# Antibody substitutions against a RelE/ParE family toxin

The target, a type II toxin-antitoxin system RelE/ParE family toxin from Bacteroidota: MVYAITFRDKVIKSLMKINEPFYSAIKKQIYDLADNPRPQGYRKLKGRKGYRIRVGDYRVIYEIFDHVLLIEVVDLGHRKDIYD

The starting antibody Fv: VH: QVQLQQSDAELVKPGASVKISCKASGYKITSISMHWAKQKPEQGLEWIGYIYAFDGFTKYNEKFKGKATLTADKSSSTAYMQLNSLTSEDSAVYFCKRGYYLHWGQGTTLTVSS VL: DIQMTQSPASLSVSVGETVTITCRASENIKNNLAWYQQKQGKSPQLLVYAANKLADGVPSRFSGSGSGTQYSLKINSLQSEDFGSYYCQHVSRSSNTFGGGTRLEIK

The predicted pose of the binder on its target:
Amino acid sequence: MVYAITFRDKVIKSLMKINEPFYSAIKKQIYDLADNPRPQGYRKLKGRKGYRIRVGDYRVIYEIFDHVLLIEVVDLGHRKDIYD
Amino acid sequence: QVQLQQSDAELVKPGASVKISCKASGYKITSISMHWAKQKPEQGLEWIGYIYAFDGFTKYNEKFKGKATLTADKSSSTAYMQLNSLTSEDSAVYFCKRGYYLHWGQGTTLTVSS
Amino acid sequence: DIQMTQSPASLSVSVGETVTITCRASENIKNNLAWYQQKQGKSPQLLVYAANKLADGVPSRFSGSGSGTQYSLKINSLQSEDFGSYYCQHVSRSSNTFGGGTRLEIK
């Protein structure tokens, strides 16, 4: 099933500051969630709603709404700014 | 409260180009893809493609590559579709749509007539 | 390319009847199918997504069913506001093919 991908404003702002090759790699992994919201290496977060995938030193935090086929990307951060 | 307001109907000559607009309100146009579709009365609906406004990423139906160009202006919350080298086969109603499943614009009628 | 064959092309029925509209995909689309209603002069509106999930605000007299290559929209106890056109769509990242439509007219 194909999921619609939506982005919070802060995620867009963070993404637009990231240089290649990570910018394109992160976007690809996010867009690939549309076909598979729980890809290899995903983790369910403890103590908060949502899931995490890693792309290099970056972590993408997202929520899955299976009942409406929606993914919301809620956070994007570098590994050294660790708040997972 | 989400609304997609499309530009007015157009009457154009063959060979010309046209740019149809879709102004979004009630949400941030950068947050989700904007889709476009074509509808002819007797041929039904065809998907044209989509755009993510925050980075300009596009995906096109192969049939519409070279015919349609999708763009967006974040500052005006407006998506655009340009149609080039118009023929009578381009006469249709064109819709913008929020994501795969959500809100549709009201449609823009394009008539290509000599 | 995935093709969607929708039938019937038109149907003349009375209020209170039960209607079934079908879509056949050229290959297995794994329930990646939506149904839309379109009133004359209006834009399409979502009725069903993922083959069998009813969209918010859609009356329960509408239901979607099917799997693989064969899908159906059923309207129980047709109401006067249900007349119009209906479309199925295969929905994916690369293929978003619509069926040819079904015009539902009052008898």
């Amino acid at each position: 099933m194909v999921y619609a991908i939506t982005f919070r404003d802060k995620v867009i702002k963070s993404l637009m500051k990231i240089n290649e090759p990570f910018y394109s790699a992160i976007k690809k992994q996010i867009y690939d969630l549309a076909d598979n919201p729980r890809p290899q290496g995903y983790r369910k977060l403890k103590g908060r709603k949502g899931y995490r995938i890693r792309v290099g030193d970056y972590r993408v935090i997202y929520e899955i709404f299976d009942h409406v086929l929606l993914i919301e990307v809620v956070d994007l951060g570098h590994r050294k700014d660790i708040y997972d | 409260q989400v609304q997609l307001q499309q530009s007015d109907a157009e009457l154009v000559k063959p060979g010309a180009s046209v740019k149809i607009s879709c102004k979004a309100s009630g949400y941030k146009i950068t947050s989700i893809s904007m889709h476009w579709a074509k509808q002819k009365p007797e041929q039904g609906l065809e998907w044209i493609g989509y755009i993510y406004a925050f980075d300009g990423f596009t995906k096109y139906n192969e049939k519409f590559k070279g015919k349609a160009t999708l763009t967006a202006d974040k500052s005006s919350s407006t998506a655009y579709m340009q149609l080039n080298s118009l023929t009578s086969e381009d006469s249709a109603v064109y819709f913008c749509k929020r994501g795969y499943y959500l809100h549709w614009g009201q449609g823009t009628t394009l008539t290509v007539s000599s | 390319d995935i093709q969607m064959t929708q039938s019937p092309a038109s149907l003349s029925v009375s209020v209170g009847e039960t209607v079934t509209i079908t879509c056949r995909a050229s290959e297995n689309i794994k329930n990646n199918l939506a149904w839309y209603q379109q009133k004359q002069g209006k834009s399409p509106q979502l009725l069903v997504y993922a083959a069998n999930k009813l969209a918010d605000g859609v009356p329960s007299r509408f239901s979607g069913s099917g799997s693989g290559t064969q899908y159906s929209l059923k309207i129980n106890s047709l109401q006067s506001e249900d007349f119009g056109s209906y479309y199925c769509q295969h929905v994916s990242r690369s293929s978003n093919t619509f069926g040819g439509g079904t015009r539902l007219e009052i008898k």

The heavy-chain CDRs began against the target's N-terminal strand and the helical surface spanning I12 to Y31. The light chain met target M1 and V2, the H67–L69 stretch, and acidic D32 and D35. Numbering is sequential along each chain.

No binding was measured; all structures and outcomes here are computed predictions. Each candidate was built on, and compared with, the best design so far, called the template.

## Heavy-chain S31L and light-chain Y49R

This pair left the modelled interface essentially unchanged and was not kept. The leucine preserved serine's backbone hydrogen bonds with target T6 and F7 and added packing on F7. The arginine still bonded to the target H67 backbone but no longer packed against that residue.

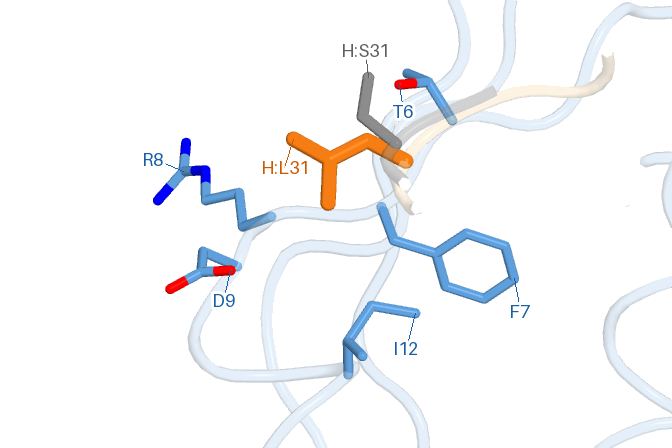
Heavy-chain S31L near target T6 and F7, with the old side chain gray, the new one orange and target residues blue. Here and below, any dashes link polar atoms that lie close in one sampled model; a bond that most other predictions lack is treated as absent in the text.

## Heavy-chain Y101M and light-chain Y49L

With these substitutions the modelled interface held level, and the template stayed. The tyrosines' hydrogen bonds to the target V2 and H67 backbones disappeared, while both replacements still covered target L69. Heavy-chain D55 gained a bond to target Y23. Nonpolar coverage may matter more here than the lost bonds.

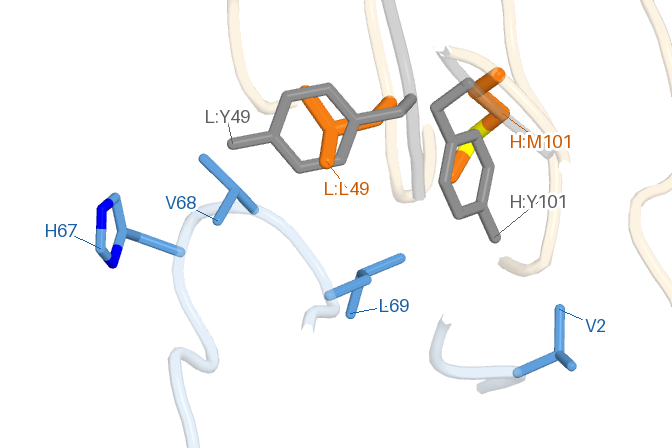
Light-chain Y49L and heavy-chain Y101M with target V2, H67, V68 and L69.

## Heavy-chain I32F

The modelled interface deteriorated with I32F. Isoleucine had only grazed target A4, I5 and T6, and the phenylalanine candidate had no reliable pose, leaving no contacts to explain the result.

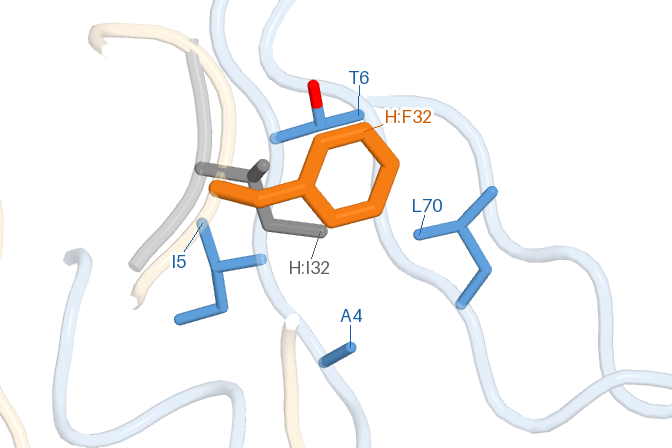
Heavy-chain I32F beside target A4, I5 and T6.

## Heavy-chain Y101G

Y101G made the modelled interface deteriorate sharply, and its pose was uncertain. Glycine removed the side chain that had reached target V2 and L69. Since methionine had been tolerated, lost packing or added loop flexibility seemed likelier causes than the missing hydrogen bond.

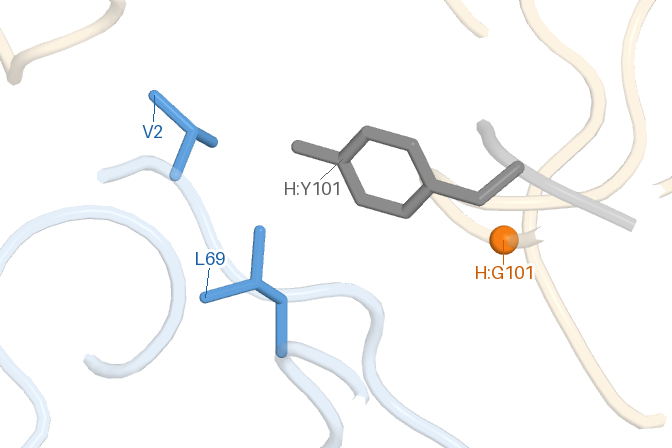
Heavy-chain Y101G with target V2 and L69.

## Light-chain K30R and R93K

Together these caused the modelled interface to deteriorate. Position 30 made no lasting contact with either side chain. Lysine at 93 kept the salt bridge to target D32, lost the one to D35 and sat near target K28, a potentially repulsive like charge. Heavy-chain Y100 also lost its packing on target A4.

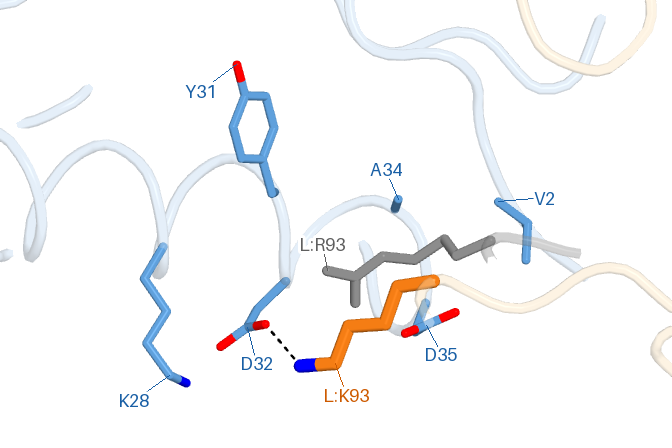
Light-chain R93K among target K28, D32, A34 and D35.

## Heavy-chain I32W and D55W

The modelled interface deteriorated with this pair. Tryptophan at 32 packed on target A4, T6 and L70, while that at 55 traded a salt bridge with target K27 for broad packing and a bond to Y23. However, heavy-chain S31 and F54 lost their hold on target F7, and heavy-chain Y100 lost target A4. The large rings may have displaced useful neighbours.

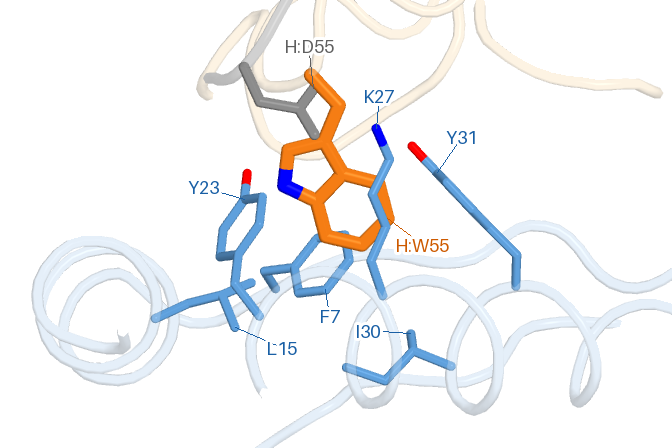
Heavy-chain D55W against target F7, L15, Y23, K27 and Y31.

## Light-chain V91I and S92G

Under these substitutions the modelled interface deteriorated. Isoleucine packed on target V2 as valine had, and position 92 remained peripheral. Elsewhere, heavy-chain Y100 lost packing on target A4, and light-chain Y49 on target H67. A more flexible loop might have shifted the fit, though neither substitution was isolated.

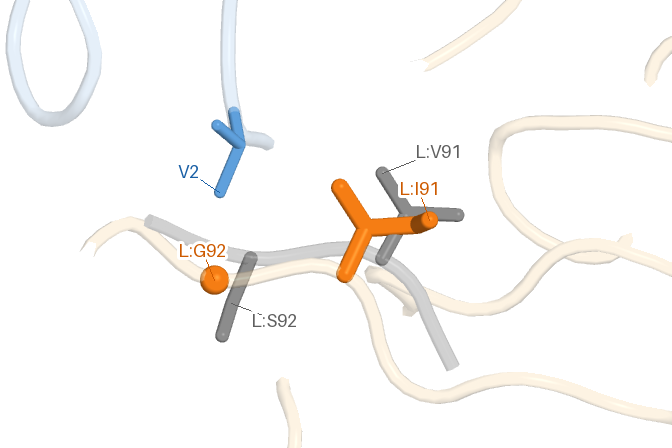
Light-chain V91I and S92G beside target V2.

## Heavy-chain D55A and Y100F

A large deterioration of the modelled interface followed, with no dependable pose. Alanine removed the charge paired with target K27, and phenylalanine removed the hydroxyl from the ring lying on target V2 and A4. Either could have contributed.

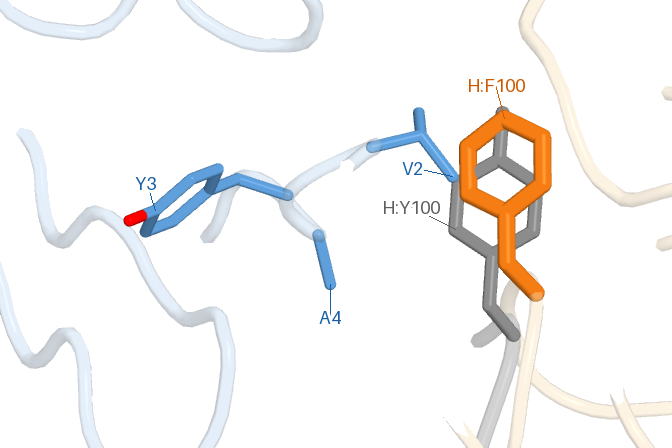
Heavy-chain Y100F near target V2, Y3 and A4.

## Heavy-chain F54L and light-chain S92Y

The modelled interface deteriorated severely, and the antibody could not be placed with confidence. Heavy-chain F54 had nestled among target F7, I12, L15, M16 and K27, a largely hydrophobic patch that leucine might fill less well. The tyrosine also added bulk near target V2, so the cause remained open.

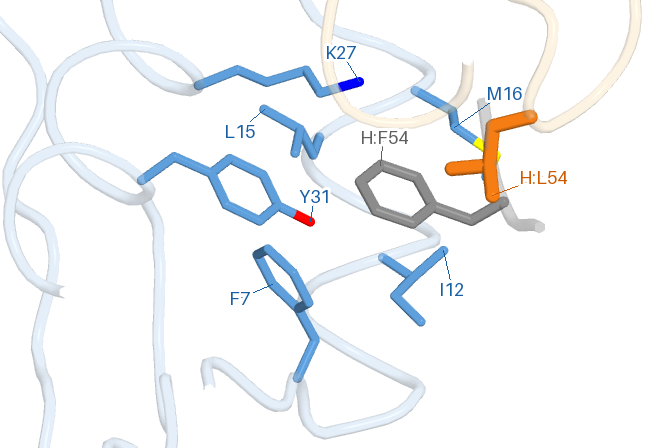
Heavy-chain F54L amid target F7, I12, L15, M16 and K27.

## Heavy-chain S31D and Y100D

This candidate's modelled interface deteriorated, and its pose was unreliable. The aspartates put negative charge near target D9 and in place of the ring covering target V2 and A4. Repulsion and the cost of burying a charge were both plausible explanations.

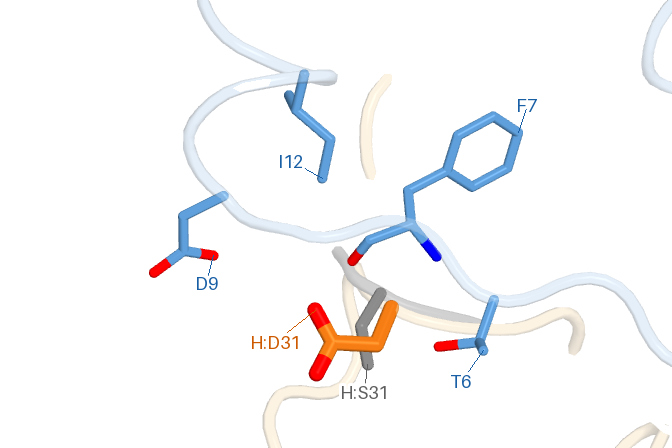
Heavy-chain S31D near target T6, F7 and D9.

## Heavy-chain Y52W and light-chain K53R

The modelled interface improved, and this candidate became the template. Tryptophan's larger ring kept target F7 and Y31 and extended to I5. Where lysine had made no stable contact, arginine packed on target M1 and bonded to the D66 backbone. Heavy-chain D55 also gained target M16 and Y23, although heavy-chain S31 lost its bond to target T6. Either substitution could have driven the gain.

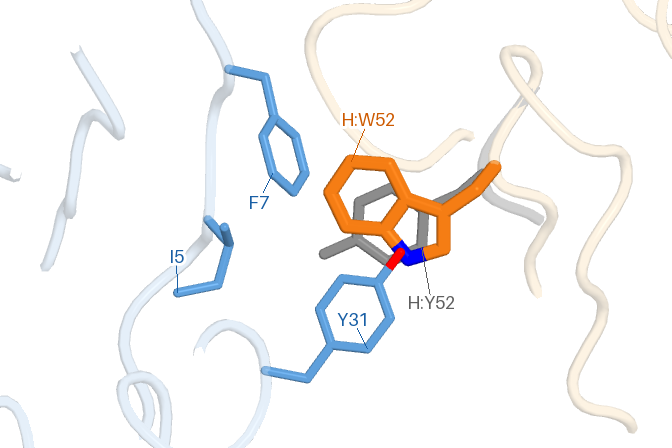
Heavy-chain Y52W against target I5, F7 and Y31.

## Heavy-chain W52G and light-chain R93W

These substitutions brought a steep deterioration of the modelled interface, leaving no trustworthy pose. They removed both the ring on target I5, F7 and Y31 and the positive charge facing target D32 and D35, probably undermining separate anchors at once.

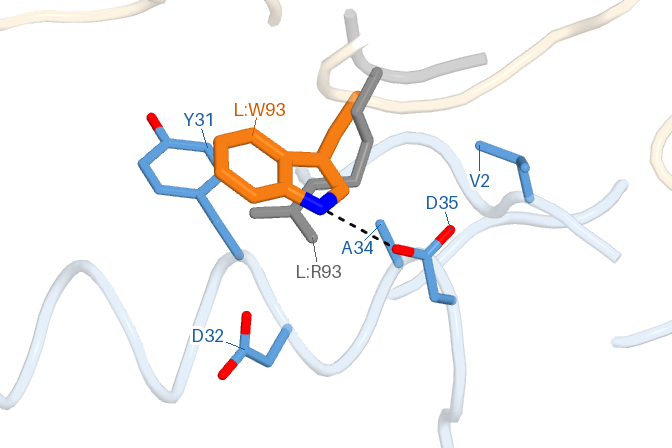
Light-chain R93W near target Y31, D32, A34 and D35.

## Light-chain N31K and V91I

With this pair the modelled interface improved, and both were carried forward. Lysine, longer than asparagine, reached target M1 and packed on it, while isoleucine maintained the contact with target V2. V91I had fared differently alongside S92G, so the new M1 contact was a plausible but unproven source of the gain.

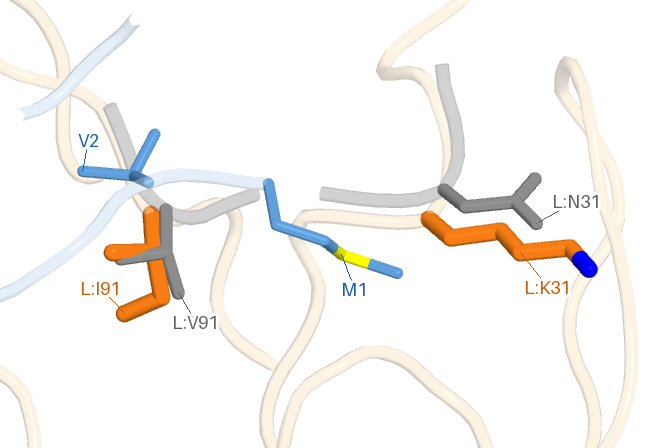
Light-chain V91I and N31K with target M1 and V2.

## Light-chain R93K

On its own, R93K made the modelled interface deteriorate. Lysine retained the salt bridge to target D32 but merely packed on D35, and lost Y31 and A34. Arginine's broad, flat guanidinium group probably spanned this acidic surface better.

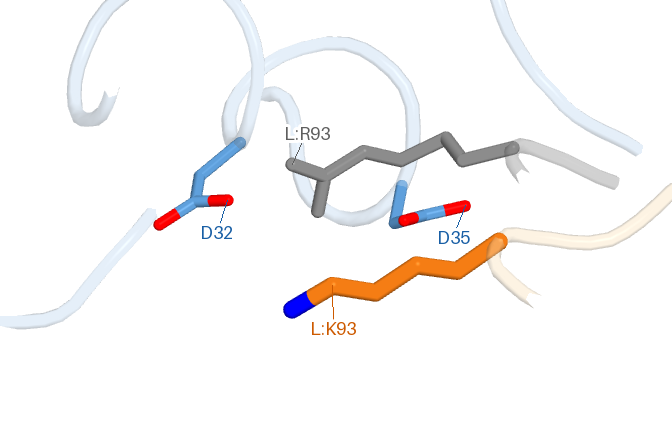
Light-chain R93K with target D32 and D35, the old binder laid onto the new pose.

## Heavy-chain F57D

F57D improved the modelled interface and joined the template. Phenylalanine had only brushed target K27, whereas aspartate formed a salt bridge with it, alongside heavy-chain D55. A complementary charge apparently suited this position better than a barely used ring.

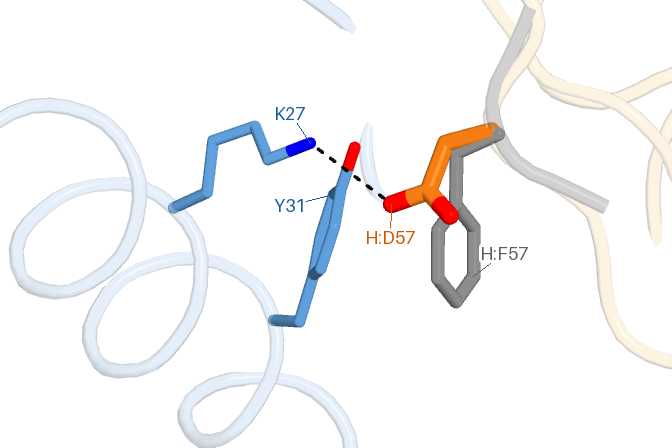
Heavy-chain F57D near target K27 and Y31.

## Light-chain R93K and N96S

The modelled interface deteriorated with these substitutions, which were not kept. Position 96 had no persistent contact before or after. This time lysine bridged target D32 and D35, but again lacked arginine's packing on Y31 and A34, suggesting that charge alone was insufficient. Light-chain K31 and I91 also lost target M1 and V2, respectively.

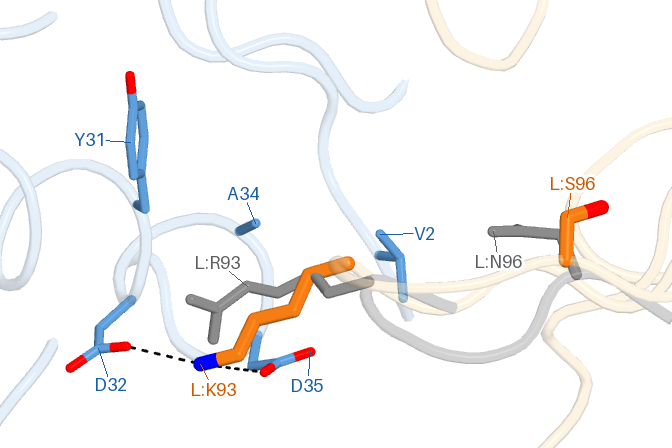
Light-chain R93K and N96S with target V2, Y31, D32, A34 and D35.

## The final design and what the target wants

The best design was the F57D candidate: VH: QVQLQQSDAELVKPGASVKISCKASGYKITSISMHWAKQKPEQGLEWIGYIWAFDGDTKYNEKFKGKATLTADKSSSTAYMQLNSLTSEDSAVYFCKRGYYLHWGQGTTLTVSS VL: DIQMTQSPASLSVSVGETVTITCRASENIKKNLAWYQQKQGKSPQLLVYAANRLADGVPSRFSGSGSGTQYSLKINSLQSEDFGSYYCQHISRSSNTFGGGTRLEIK

It carried heavy-chain Y52W and F57D with light-chain N31K, K53R and V91I. Its modelled interface was confidently placed and greatly improved over the start.

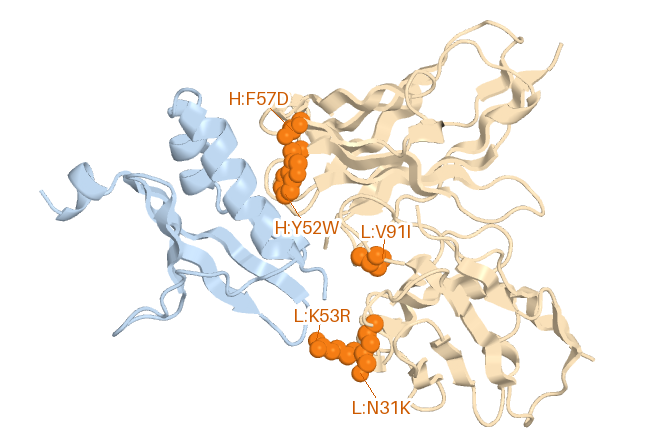
The final complex, with the target pale blue, the binder pale orange and side chains that differ from the start as orange spheres.

The predictions favored aromatic rings at heavy-chain 52 and 54, covering the target's hydrophobic surface from I5 to M16, and acidic residues at heavy-chain 55 and 57, facing target K27. They favored arginine at light-chain 93, combining charge pairing at target D32 and D35 with packing on Y31 and A34.

Around the target's N-terminus and L69, the preferred design kept tyrosines at heavy-chain 100 and 101, with methionine tolerated at 101. It also used long basic side chains at light-chain 31 and 53 to reach target M1 and the D66 backbone, though these were only tested in pairs.

The predictions argued against glycine at heavy-chain 101, large aromatics at heavy-chain 32 and lysine at light-chain 93. Less certainly, since other substitutions came with them, they disfavored shrinking heavy-chain 52 or 54, neutralizing heavy-chain 55, and placing aspartate at heavy-chain 31 or 100.